The target, a DUF4258 domain-containing protein from Gammaproteobacteria, poses a problem of mixed chemistry. At the site considered here, short stretches of helix, strand and loop place nonpolar side chains among hydroxyls, amides and charged groups. A binder has to cover the former while making up for any water it strips from the latter.

Target sequence: MSATEPAGFSERFQKRVWITSHAALRMLQRSVSQVELLNLIETGELRHKDASHCWIYRSLAGREDNLVCTAVHLDSALIVKTVMINWQLQEVPT

Starting nanobody (VHH): QVQLVESGGGLVQAGGSLRLSCAASGSISSVVGMGWYRQAPGKQRELVAAILSNGRTYYADSVKGRFTLSRDNAKNTVYLQMNSLKPEDTAVYYCNVLANRTYWGQGTQVTVSS

The predicted pose of the binder on its target:
């Protein structure tokens, strides 16, 4: 499992946010800052994959793309597994 | 306030070496990673090499084995050692720090003549 780093706190979910090394690399590749990631988490549309896994997505002001992250809910933490742009959500159950 | 100061670019013959450095002045909170991008004329900016806050590194396939990224944590400085340079490495190289915000250097020109 990749090491994780702190990335702030989510008031929406009342959880400390952590990112994996994979997510951090994706943020670098896609120029997604920590503030943008937190804004996505706080305001994005939530889609569950299963009981603990979810997608959160939104088009943020100041960007020309659609941001998506995948995350895992733990008791006191939200672990961001990856970050994507312009990802189609046709695979996401409604 | 944060400034990124780049140095080390220039003109070099193919097969030669250059070492780029990028020093961050001021405090940067919540650093995700630091690295180098490059942009050749008429092309999009591409990530060349990066070092994450946990020390893990990334290299684009086109530079693996030739370029080495290192970081001096005490000086908030990253270095890019570029060996076996090719004309296709000619570009403006930009230092980048991804943190609470995104910080960019002004760029340094690397020109590799055949």
């Amino acid at each position: 499992m990749s090491a994780t780093e702190p990335a702030g706190f989510s008031e929406r979910f009342q959880k400390r946010v952590w990112i994996t090394s994979h997510a951090a690399l994706r943020m670098l590749q896609r120029s997604v800052s920590q503030v943008e990631l937190l804004n996505l988490i706080e305001t994005g549309e939530l889609r569950h994959k299963d009981a603990s896994h979810c997608w959160i997505y939104r088009s943020l002001a100041g960007r020309e793309d659609n941001l998506v992250c995948t995350a895992v809910h733990l008791d006191s933490a939200l672990i961001v597994k990856t970050v994507m742009i312009n990802w189609q959500l046709q695979e996401v159950p409604t | 306030q944060v400034q990124l100061v780049e140095s080390g670019g220039g003109l070099v013959q193919a097969g030669g070496s250059l070492r780029l450095s990028c020093a961050a002045s001021g405090s940067i909170s919540s650093v995700v990673g630091m690295g180098w991008y490059r942009q050749a004329p008429g092309k999009q900016r591409e990530l060349v090499a990066a070092i994450l806050s946990n020390g893990r590194t990334y290299y684009a396939d086109s530079v693996k084995g030739r370029f080495t990224l290192s970081r001096d944590n005490a000086k908030n400085t990253v270095y890019l050692q570029m060996n076996s340079l090719k004309p296709e490495d000619t570009a403006v190289y930009y230092c980048n720090v991804l943190a609470n915000r995104t910080y960019w250097g002004q760029g340094t020109q690397v020109t590799v003549s055949s």

All structures, and the effect of every substitution, are computed rather than measured. Numbering is sequential along each chain and follows no antibody convention. Each variant alters the incumbent, the best binder design up to that point.

## Variant 1: T102Q

T102, in CDR3, only grazes target S31 and S33. Relative to the incumbent, predicted binding is essentially unchanged by T102Q. The glutamine lies against target S31 and hydrogen-bonds to it, a gain that may just offset lost hydration.

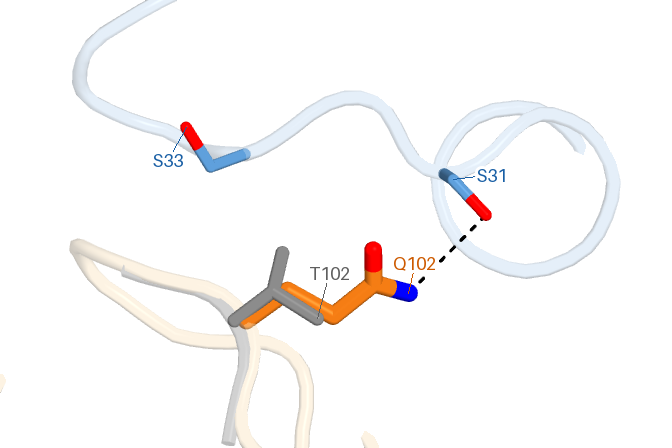
T102Q near target S31 and S33, with the old side chain in gray, the new one in orange and target residues in blue. Dashes in these pictures mark polar contacts in a single prediction; the text goes by what most predictions agree on, which may be fewer bonds.

## Variant 2: N100T

N100, in CDR3, uses its backbone to hydrogen-bond to target S33 and the main chain of target V35. Given N100T, modelled binding stays about level. Threonine keeps these bonds, which need no particular side-chain group.

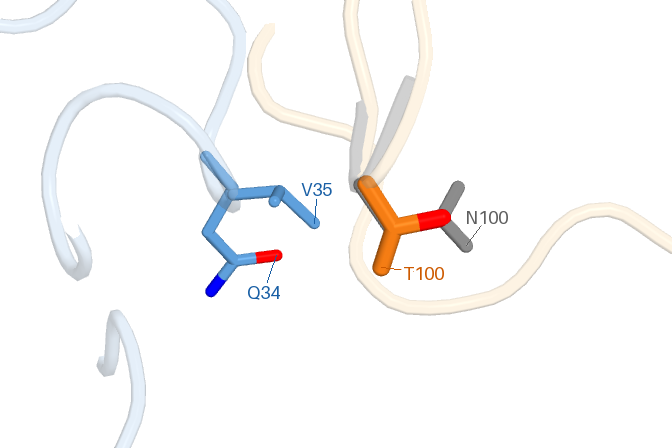
N100T beside target Q34 and V35.

## Variant 3: N54W

N54W replaces a CDR2 asparagine that hydrogen-bonds to target S21. Computed affinity goes down. The tryptophan cannot be placed reliably, so loss of the bond and excess bulk both remain possible causes.

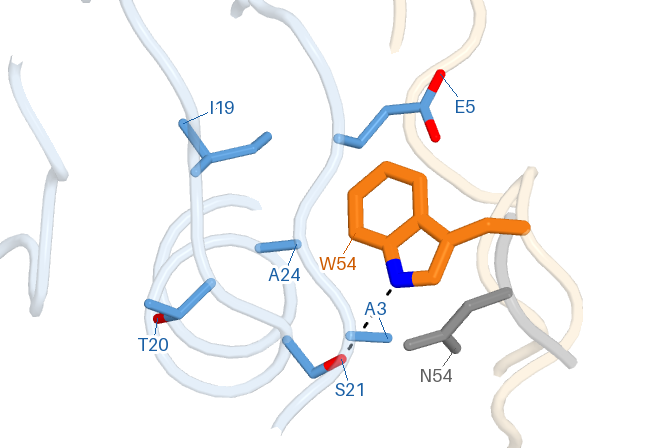
N54W with target residues including I19, T20 and S21.

## Variant 4: G33H

G33, in CDR1, makes marginal contact with target L28. Set against the incumbent, the G33H variant comes out far behind in predicted affinity. Its geometry is uncertain, but glycine may permit a close approach to the target helix that a ring would obstruct.

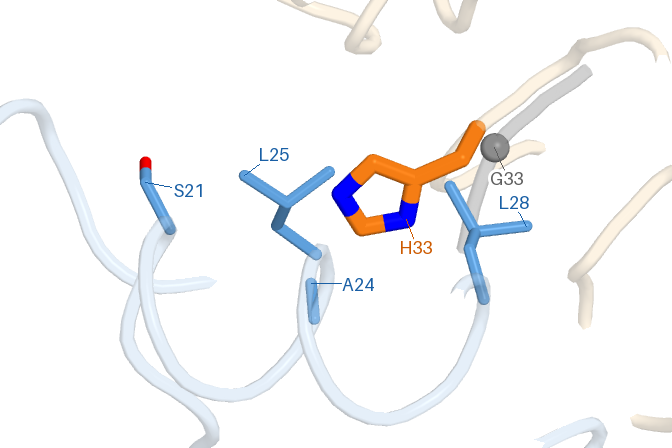
G33H with target S21, A24, L25 and L28.

## Variant 5: R56Q

R56, in CDR2, just reaches target S21. With R56Q, expected binding remains much the same. Glutamine forms a hydrogen bond to that serine, but this bond and the removal of positive charge apparently bring little net benefit.

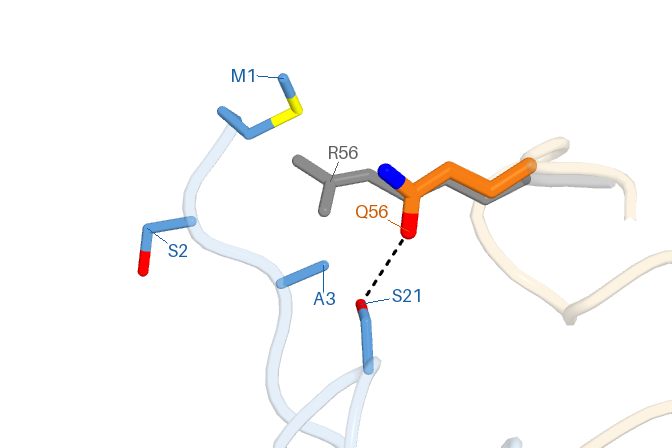
R56Q with target M1, S2, A3 and S21.

## Variant 6: L98H

L98, in CDR3, nestles among target M27, L28, V32 and S33. Given L98H, modelled binding drops. No dependable structure emerges, though a rigid, polar imidazole plausibly fits this largely nonpolar patch poorly.

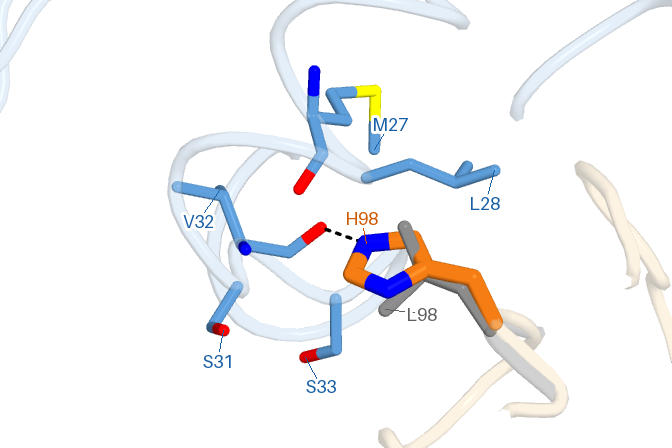
L98H with target residues including M27, L28, V32 and S33.

## Variant 7: N100M

N100M returns to the CDR3 asparagine whose backbone bonds to target S33 and V35. Computed affinity is roughly flat. Methionine keeps the main-chain bond to target V35 and rests against target Q34 and V35. The bond to target S33 disappears, however, and binder L98 loses touch with target V32, so gains and losses may cancel.

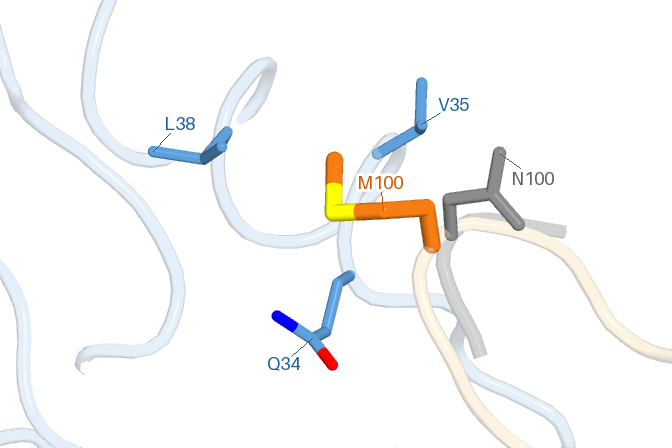
N100M beside target Q34, V35 and L38.

## Variant 8: S30N

S30, in CDR1, hydrogen-bonds to target Q34. The predicted affinity of the S30N variant comes out about even with the incumbent's. Asparagine leans on the same glutamine without that bond, apparently an exchange of similar value.

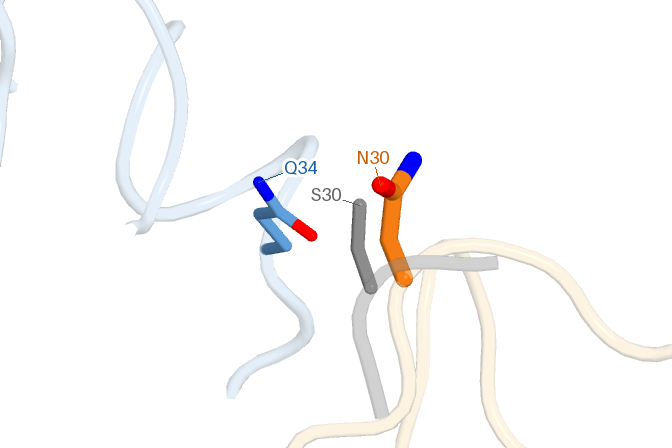
S30N beside target Q34.

## Variant 9: Y58A

Y58, in CDR2, lies against target L25. Relative to the incumbent, expected binding deteriorates with Y58A. The resulting arrangement is uncertain, but a methyl group probably cannot cover the leucine as the aromatic ring does.

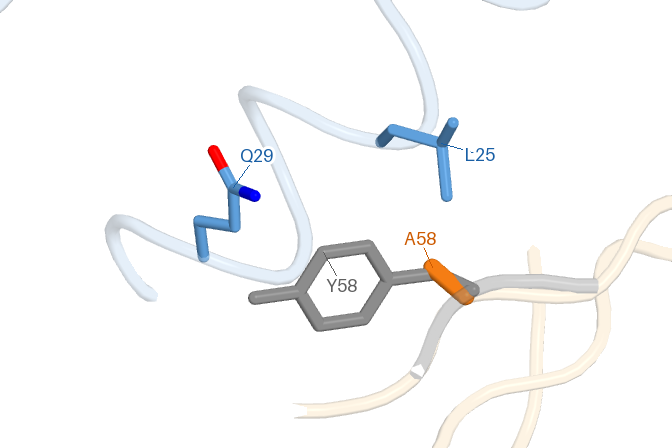
Y58A with target L25 and Q29.

## Variant 10: L52F

L52, in CDR2, sits against S21 and A24 on the target helix. Given L52F, modelled binding drops sharply. The new contacts cannot be assigned with confidence. Since both side chains are hydrophobic, size or shape is the likelier difficulty.

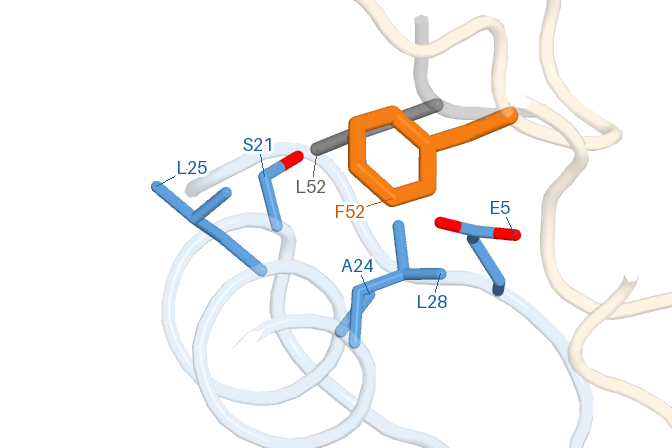
L52F with target residues including S21, A24, L25 and L28.

## Variant 11: V32T

V32T alters the binder's CDR1 valine, which touches target I19 and A24. Computed affinity holds about steady. Threonine retains the contact with target A24 but not I19, and its valine-like shape may explain why the hydroxyl is tolerated. The starting design is still the incumbent.

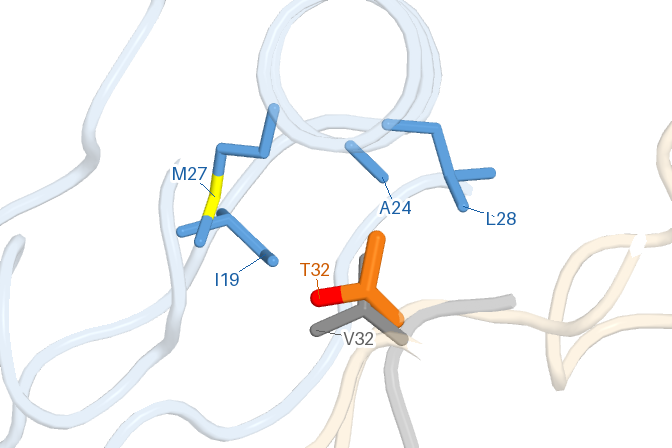
Binder V32T with target I19, A24, M27 and L28.

## Variant 12: S30Y

S30Y replaces the CDR1 serine that hydrogen-bonds to target Q34. This variant comes out ahead in predicted affinity and becomes the incumbent. Tyrosine spreads across target A7, G8 and Q34. The broader coverage, which asparagine does not provide, probably outweighs the lost hydrogen bond.

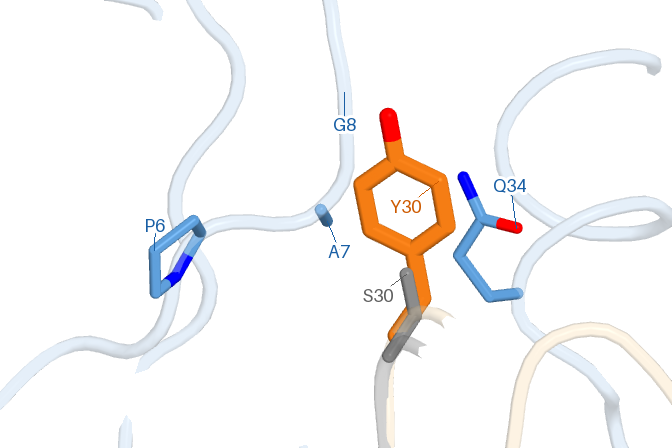
S30Y with target P6, A7, G8 and Q34.

## Variant 13: S53H

S53, in CDR2, hydrogen-bonds to target E5. Relative to the incumbent, expected binding improves with S53H, which is carried forward alongside S30Y. Histidine trades that bond for contact with target I19, and binder L52 now also reaches target L25. Closer nonpolar packing around CDR2 is a likely explanation.

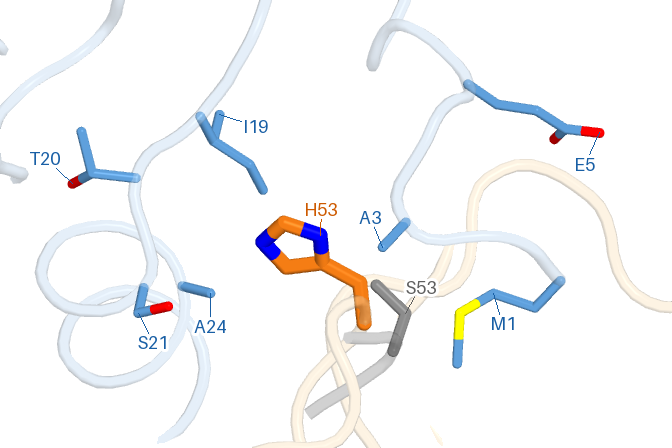
S53H with target residues including A3, E5, I19 and A24.

## Variant 14: N100A

In the current incumbent, N100 of CDR3 shares a main-chain hydrogen bond with target V35. Given N100A, modelled binding drops. Alanine keeps that bond and adds one from its backbone to target S33, so the contacts do not explain the loss. Threonine and methionine are tolerated here, but in the starting design, so side chain and background cannot be separated as causes.

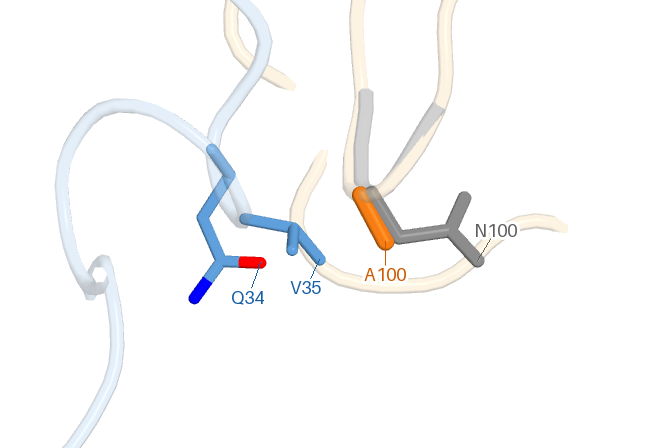
N100A beside target Q34 and V35.

## Variant 15: R56E

R56E reverses the charge of the CDR2 arginine, which now rests against target S21. Computed affinity goes up, and the substitution joins the incumbent. Glutamate hydrogen-bonds to target S21, binder H53 gains a bond to the backbone of target I19, and binder N100 loses its bond to target V35.

Glutamine also bonds to target S21, without predicted benefit, so that bond alone seems insufficient. A carboxylate may be the better acceptor, or the gain may depend on binder Y30 and H53, which the glutamine variant lacks.

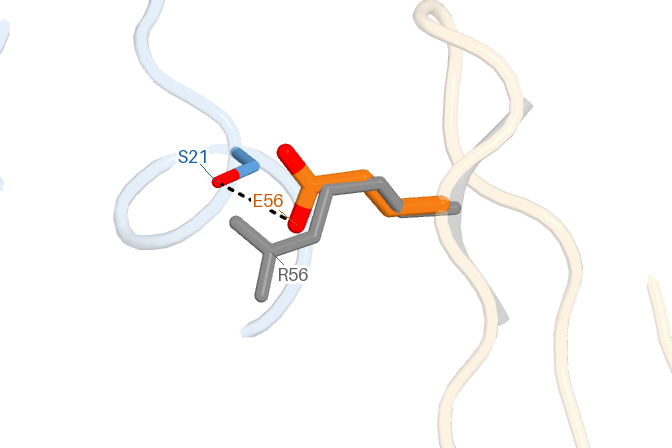
R56E beside target S21.

## Variant 16: L98N

L98N replaces the CDR3 leucine lying among target M27, L28, V32 and S33. Predicted affinity comes out about even, and the incumbent keeps leucine. Asparagine hydrogen-bonds to the backbones of target M27 and V32 and still touches target L28, which binder V32 now meets too. A compact amide may repay lost packing with polar bonds in a way that the larger histidine cannot.

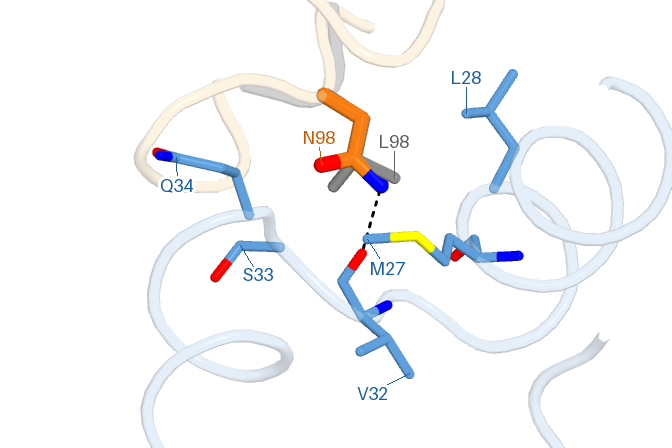
L98N with target M27, L28, V32, S33 and Q34.

## Variant 17: Y30S

Y30S restores the original CDR1 serine where tyrosine now spans target E5, P6, A7, I19 and Q34. Relative to the incumbent, expected binding deteriorates greatly, and tyrosine is retained.

Serine offers only hydrogen bonding to target Q34. Binder V32 and L52 lose contact with target M27 and L25, respectively, and binder H53 loses its bond to the backbone of target I19. Contacts gained between binder L47, H53 and N100 and target Q29, E5 and V35, respectively, evidently do not compensate. The ring therefore appears to support neighbouring interactions as well as making its own.

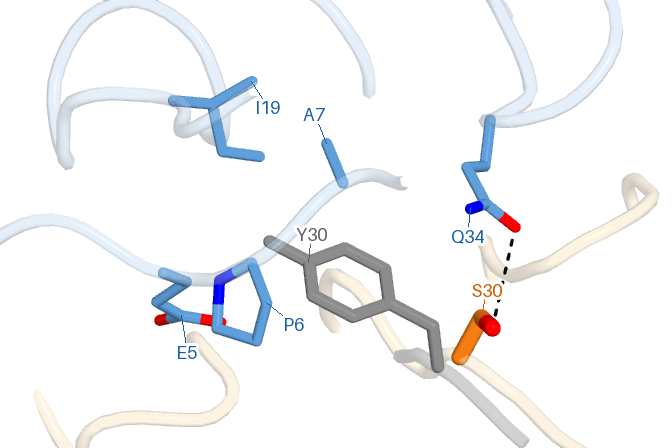
Y30S with target E5, P6, A7, I19 and Q34.

## The resulting design and the target's preferences

The best design overall carries S30Y, S53H and R56E. It is predicted to bind far better than the starting nanobody, and its interface is modelled with confidence.

Final sequence: QVQLVESGGGLVQAGGSLRLSCAASGSISYVVGMGWYRQAPGKQRELVAAILHNGETYYADSVKGRFTLSRDNAKNTVYLQMNSLKPEDTAVYYCNVLANRTYWGQGTQVTVSS

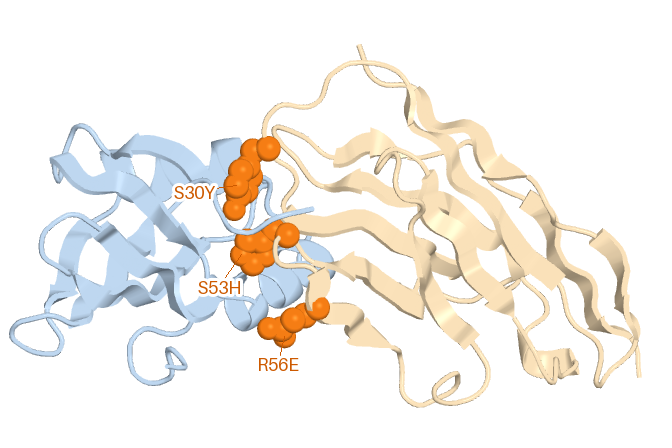
The whole final complex, with the target in pale blue, the binder in pale orange and side chains that differ from the start as orange spheres.

The predictions favor a close, mainly nonpolar fit over the target helix. Binder L52 covers target S21, A24 and L25, binder Y58 adds to the cover of L25, and binder V32 meets target A24 and M27, though threonine serves about as well at position 32 in the starting design. Binder position 98 accepts either leucine for packing or asparagine for bonds to the target backbone.

Toward the target's N-terminal segment and I19, rings are favored over serine: tyrosine at binder position 30 for broad coverage, and histidine at 53 for packing and hydrogen bonding. Glutamate is favored at binder position 56, opposite target S21. Framework Y37 of the binder bonds to the backbone of target L28, while the CDR3 main chain at A99 and N100 bonds to target Q34 and S33, respectively.

Within the binder, the predictions disfavor bulky rings in place of G33, L52 or N54, histidine at 98, and trimming Y30 to serine or Y58 and N100 to alanine. An extra hydrogen bond does not by itself ensure a predicted gain. The favored binder extends its coverage toward the target's N-terminus while preserving the close fit over the helix.